Scientist: How does the starting antibody Fv sit on its target, a four-helix bundle protein from Robertkochia?

Target: MNHLEIKSFEFSLNIVKFCKGLATEQKEYIISKQLLKSGTAIGANYREAAYAESRADFIHKMCISQKECNETIYWLDILQRSNDYDEEFQKQLKEEATVLMKLISKTILTAKRNRKAQKI

Starting design: VH: QVQLQQPGAELVKPGASVKLSCKASGYTFLVYYMHWVKQRPGRGLEWIGRIMPLTLTTKYNEKFKSKATLTVDKPSSTAYMQLSSLTSEDSAVYYCARRSIRRSSGFDYWGQGTTLTVSS VL: QAVVTQESALTTSPGETVTLTCRSSTGAITTDSRVNWVQEKPDHLFTGLIGGISNRIPGVPARFSGSLIGDKAALTITGAQTEDEAIYFCALEEDGVAVFGGGTKLTVL

The two are predicted to dock like this:
Amino acid sequence: MNHLEIKSFEFSLNIVKFCKGLATEQKEYIISKQLLKSGTAIGANYREAAYAESRADFIHKMCISQKECNETIYWLDILQRSNDYDEEFQKQLKEEATVLMKLISKTILTAKRNRKAQKI
Amino acid sequence: QVQLQQPGAELVKPGASVKLSCKASGYTFLVYYMHWVKQRPGRGLEWIGRIMPLTLTTKYNEKFKSKATLTVDKPSSTAYMQLSSLTSEDSAVYYCARRSIRRSSGFDYWGQGTTLTVSS
Amino acid sequence: QAVVTQESALTTSPGETVTLTCRSSTGAITTDSRVNWVQEKPDHLFTGLIGGISNRIPGVPARFSGSLIGDKAALTITGAQTEDEAIYFCALEEDGVAVFGGGTKLTVL
């Protein structure tokens, strides 16, 4: 099983539980919705890339996953800086998202290099 | 009705280990910190450590780092503290207390405590 | 590693205003500090009163308030009642680590 697949799925599960807690326990309805959408989309777009019709399409779908990961980090940063929440909890999720960002970026770079090599 | 249920008493022999439980109900267990506190007569309160059930991340008082291990069982909403290599100095009342992720939060709900007696 | 210092005992009367203080050995308590106040009543009955410096936990009577007085955190009971006779602990939180004070025994006569 792919390392990125496992990590993105487990992160999605954690994001769902965290965002549900934000909504029900902390009445944070707006940021929880945004974070839920972007955080679960990382893995969703990664899974979609498995059915890409070309290497160019694969790179495109992985770039969408990369953008969703970046947006997720943004919403976690907003929570941290709001002064409403203890930063340690968001920090752990941000560390997980940062690991995903590195893996996605490496996958994109490898795919771009292989695409150039094939073209020649 | 937030409740933290702890057994009233535990009697154990020196050198053994014990696993103290704290069963949570009436709230979203996974997204609140669970703290553990030791009370001996005339000694006030000593903070032992905390765990975030969702991420399983822990922090410990250095004094208790080799004595206590914090875990959770997510399905049963139960936090555990294992105390190892028990001595008479470990005889105390042990509490669990929850804390939300909000910066302005406090230790709002406490268990009734487990009286641990270490005796031969 | 901080030492948190509280008065060991205070006595007040019903209807009086009393202030308990909490001091850190590592420096002044400021608006950025995270100080909690907890009440212990007989038979190990603990309840939270204040989170942060001044945030009253829901359900706590309005006579309890938290504040800063100089470099210390303070818990003020405005119009003390006989049921307020208890031990009051402050806890200072820093980077996810908590340190409790020795507790203040409040007697209401």

Colleague: Every structure and binding outcome here comes from computational prediction, not measurement. With each chain numbered sequentially, heavy CDR1 lies along the target helix from K17 to E25. Heavy CDR2 reaches target F18, E88 and Q92, while heavy CDR3 meets target Q26 and follows the loop from N83 to F89. Light R34 pairs with target D86.

Scientist: The first trial combines heavy K59N, S100T and R102G. What happens?

Colleague: Heavy K59 rests against target E88, heavy S100 grazes target Q26, and heavy R102 hydrogen-bonds to target Q26 and Y85. The mutations are predicted to diminish binding sharply. No reliable pose emerges. Losing the arginine's bonds may matter, but its share is not isolated.

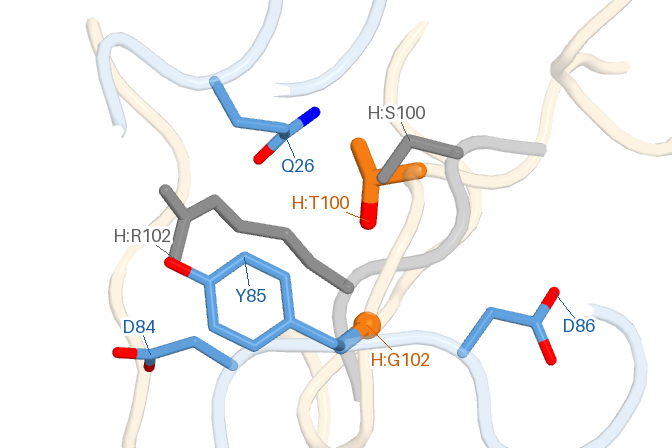
Heavy R102G and S100T near target Q26, D84, Y85 and D86, with old side chains gray, new ones orange and target residues blue. Dashes in these pictures mark polar contacts in a single prediction; the text follows the consensus of the predictions, so the two can differ.

Scientist: What about heavy V31A, Y32L and L54N?

Colleague: The valine touches target G21, the tyrosine hydrogen-bonds to target E25, and the leucine lies against target K17 and F18. This variant is less likely to bind, by the model. Heavy L32 keeps contact without the hydrogen bond, while heavy A31 and N54 only skim the helix, suggesting a looser fit.

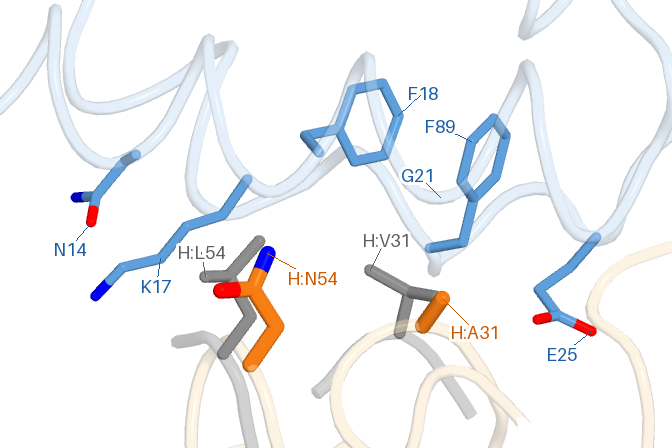
Heavy L54N and V31A beside target N14, K17, F18, G21 and E25.

Scientist: And heavy Y32R, S100I and I101V?

Colleague: Heavy Y32 and S100 meet target E25 and Q26, respectively. Heavy I101 nestles among target Q26, Y85 and F89, bonding backbone to backbone with D86. Predicted binding is greatly diminished. With no dependable pose, the contacts cannot say why.

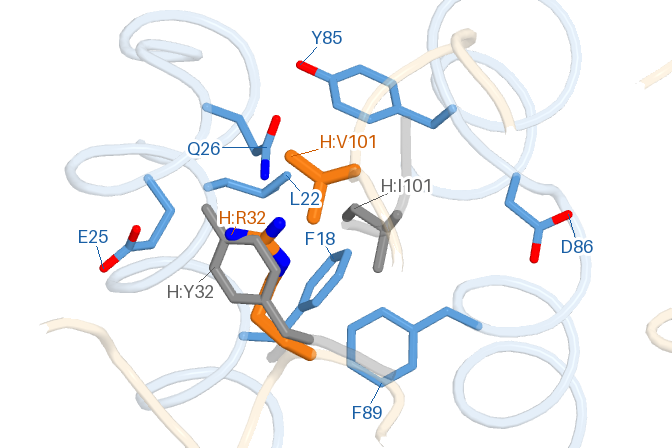
Heavy I101V and Y32R, overlaid on the earlier pose, near target E25, Q26, Y85 and F89.

Scientist: What does heavy R102Y do alone?

Colleague: It replaces the arginine that bonds to target Y85 and to both the side chain and backbone of Q26. By the model, binding becomes far less likely. The antibody has no clear placement, perhaps because a rigid ring cannot reproduce arginine's reach and hydrogen bonding.

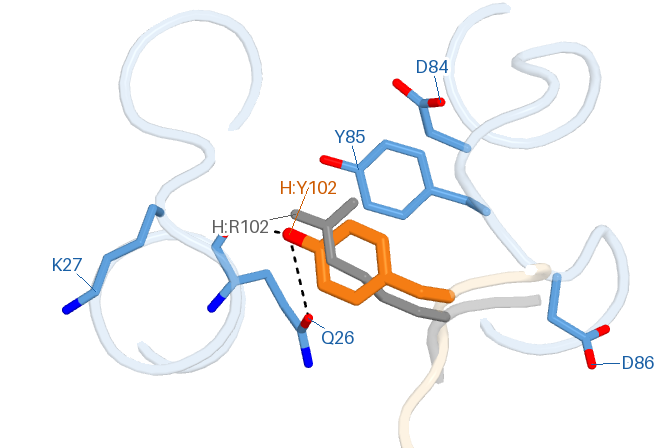
Heavy R102Y beside target Q26, K27, D84 and Y85.

Scientist: Suppose heavy R50T, T57V and R102P come together?

Colleague: Alongside heavy R102's bonds, heavy R50 forms a salt bridge with target E88, and heavy T57 touches target Q92. This set is predicted to diminish binding severely, leaving no trustworthy pose. Removing two positive charges beside an acidic loop could contribute, as could proline's backbone constraint.

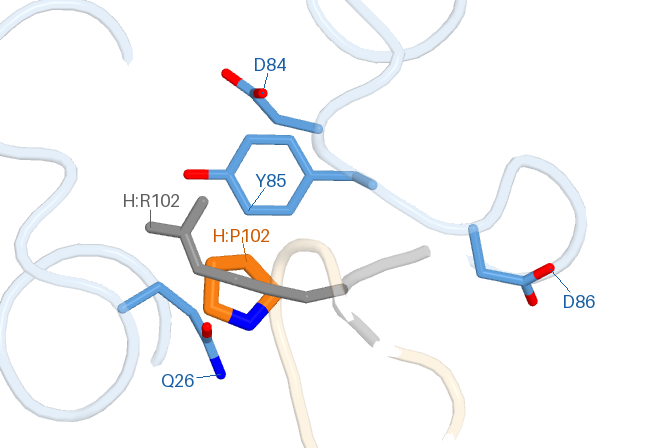
Heavy R102P, overlaid on the earlier pose, near target Q26, D84, Y85 and D86.

Scientist: How do heavy Y32H, Y33G and I101L fare?

Colleague: Heavy Y32 bonds to target E25, heavy Y33 bonds to target D86 and the F89 backbone, and heavy I101 touches target Q26, Y85 and F89. The model makes this variant less likely to bind. The tyrosines' hydrogen bonds vanish, heavy L101 loses target Y85 and F89, and heavy R102 also loses Y85. New contacts from heavy M52 and S104 apparently cannot compensate.

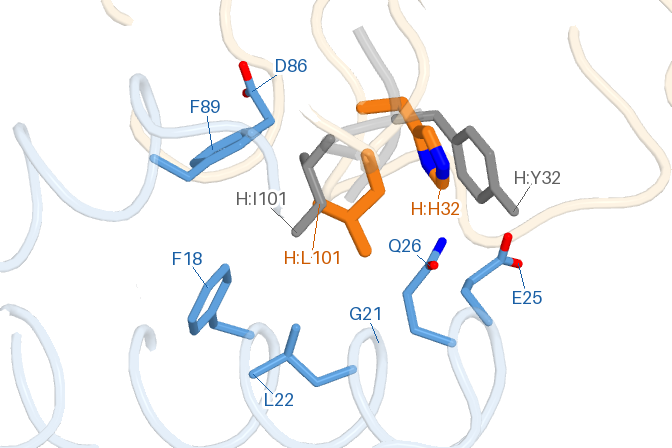
Heavy I101L and Y32H near target E25, Q26, D86 and F89.

Scientist: What about heavy R103K?

Colleague: That arginine lies along target N83, D84 and Y85, with a backbone bond to D84. Predicted binding is essentially unchanged, so the starting design remains the current lead. Lysine preserves those contacts, suggesting that arginine's particular tip is dispensable here.

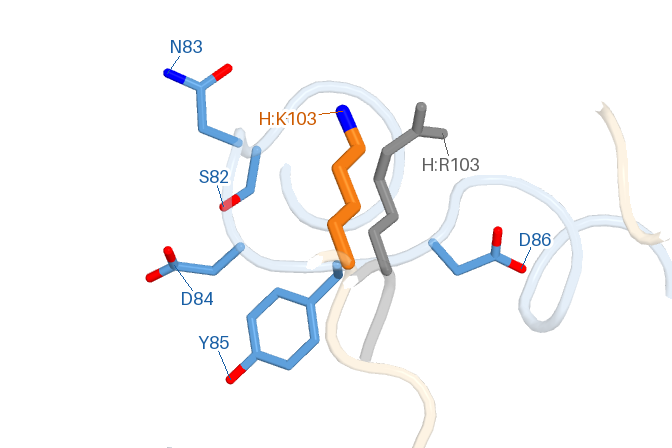
Heavy R103K alongside target N83, D84 and Y85.

Scientist: And heavy T28D?

Colleague: The threonine hydrogen-bonds to target E25 through both side chain and backbone. The mutation is predicted to boost binding, and this design becomes the current lead. Aspartate keeps the backbone bond but puts a negative charge near E25, so the local contacts do not explain the gain. A new salt bridge between heavy K59 and target E88 may contribute.

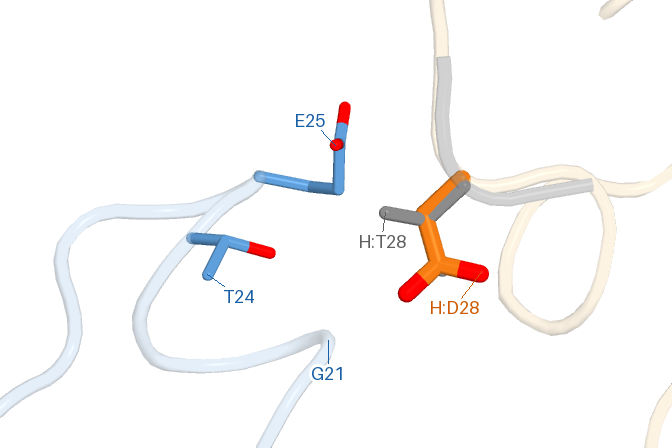
Heavy T28D near target G21, T24 and E25.

Scientist: From that lead, what does heavy I101P do?

Colleague: The isoleucine sits against target Q26, Y85 and F89 and bonds to the D86 backbone. The variant is far less likely to bind, by the model, and its pose is unresolved. Proline lacks a backbone NH and restricts the loop, which plausibly disrupts that pairing.

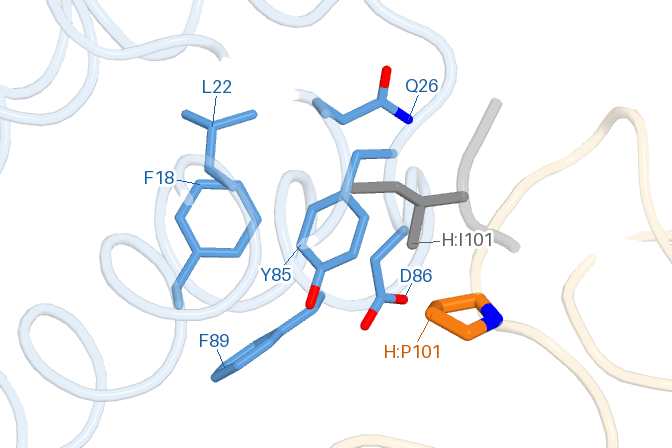
Heavy I101P among target Q26, Y85, D86 and F89.

Scientist: How about heavy R102K?

Colleague: In the current lead, the arginine bonds to target Q26 and Y85 and also forms a salt bridge with D84. Lysine is predicted to diminish binding. It retains only contact with Y85, although heavy S100 gains a bond to target Q26. Positive charge alone seems insufficient without arginine's branched hydrogen-bonding group.

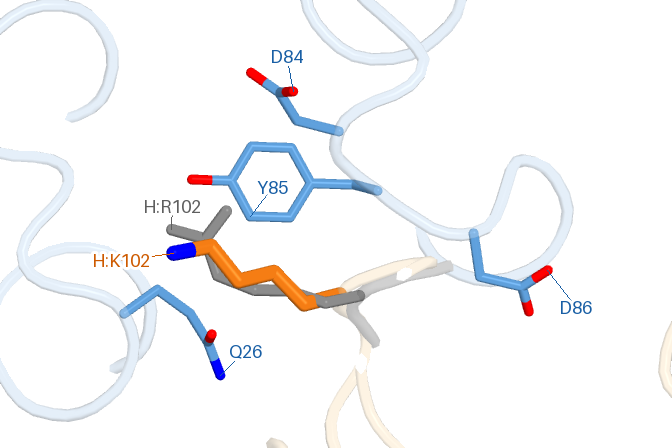
Heavy R102K beside target Q26, D84 and Y85.

Scientist: What happens with heavy M52F?

Colleague: The methionine has no consistent contact with the target. By the model, this mutation makes binding more likely, and it joins heavy T28D in the current lead. The new ring meets target F89, and heavy V31 gains contact with target F18. Phenylalanine probably fills unused space beside this aromatic patch.

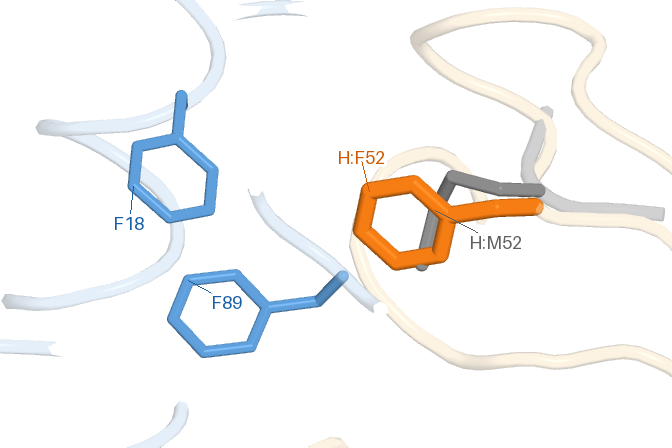
Heavy M52F near target F18 and F89.

Scientist: And heavy T55V and R103I with light D95N?

Colleague: Heavy T55 touches target Q92 and L93. Heavy R103 has its backbone bond to target D84 and now a salt bridge with E87, while light D95 sits near the similarly charged target E88. Together the mutations are predicted to boost binding, and all three carry forward.

Heavy V55 keeps the same neighbors. Heavy I103 gives up the salt bridge but keeps the backbone bond and lies against target D84, Y85 and D86. Light N95 just brushes target E87 and E88, and heavy S100 gains a bond to target Q26. Closer packing and reduced repulsion may both help, but no single mutation can take the credit.

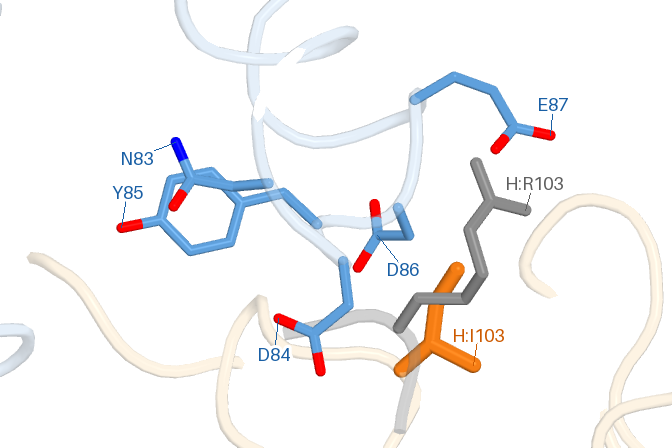
Heavy R103I alongside target D84, Y85, D86 and E87.

Scientist: What does light R34N do?

Colleague: That arginine now forms a salt bridge with target E87. The variant is about as likely to bind, by the model, so the current lead stays. Asparagine makes no lasting contact, and heavy S100 loses its bond to target Q26, suggesting that neither interaction is essential.

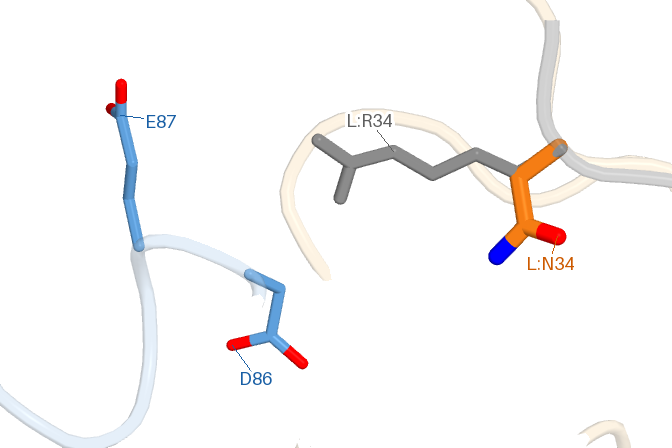
Light R34N near target D86 and E87.

Scientist: What about heavy I101F and R102K with light R34G?

Colleague: Heavy I101 touches target Q26, Y85 and F89, heavy R102 bonds to target Q26 and D84, and light R34 pairs with target E87. The combination is predicted to diminish binding greatly. Heavy F101 additionally reaches target F18 and L22, but heavy K102 loses the arginine's polar bonds and light G34 has no steady partner. The lysine probably contributes, though its smaller effect alone suggests that the other mutations matter too.

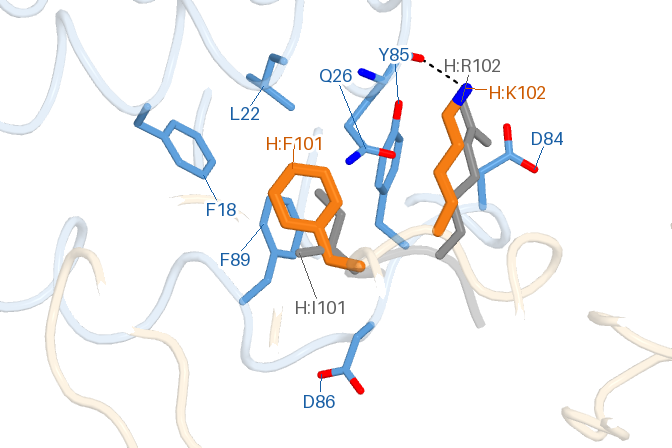
Heavy I101F and R102K among target F18, L22, Q26, D84, Y85 and F89.

Scientist: Which design comes out best overall?

Colleague: The one carrying heavy T28D, M52F, T55V and R103I with light D95N. By the model, it is far more likely to bind than the start, and its interface is confidently predicted.

Final design: VH: QVQLQQPGAELVKPGASVKLSCKASGYDFLVYYMHWVKQRPGRGLEWIGRIFPLVLTTKYNEKFKSKATLTVDKPSSTAYMQLSSLTSEDSAVYYCARRSIRISSGFDYWGQGTTLTVSS VL: QAVVTQESALTTSPGETVTLTCRSSTGAITTDSRVNWVQEKPDHLFTGLIGGISNRIPGVPARFSGSLIGDKAALTITGAQTEDEAIYFCALEENGVAVFGGGTKLTVL

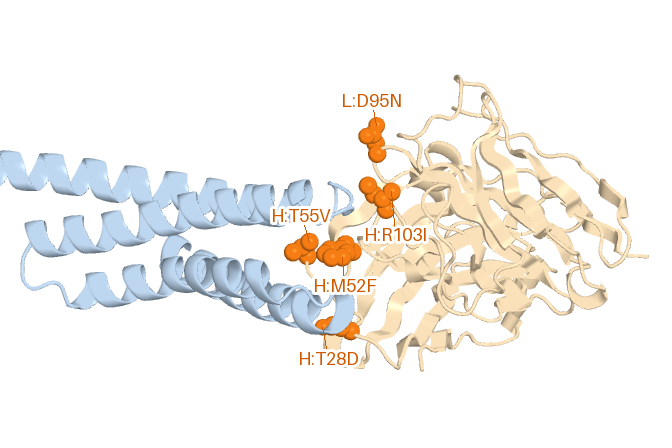
The whole final complex, with the target pale blue, the binder pale orange and side chains that differ from the start as orange spheres.

Scientist: So what does this target want from a binder?

Colleague: The predictions favor a heavy CDR3 that pairs its backbone with target D84 and D86, with isoleucine at heavy 101 and arginine at heavy 102 linking target Q26 to that loop. They also favor phenylalanine at heavy 52 against target F89 and, for unclear reasons, aspartate at heavy 28. Nonpolar heavy V55 and I103 with neutral light N95 are favored as a group.

Heavy Y32, Y33 and R50 appear worth keeping for their bonds to the target's acidic residues, as does heavy L54 against target F18, though that evidence comes only from combined mutations. Heavy 103 and light 34 tolerate some change. The predictions argue most clearly against proline at heavy 101 and against replacing heavy R102, even with lysine.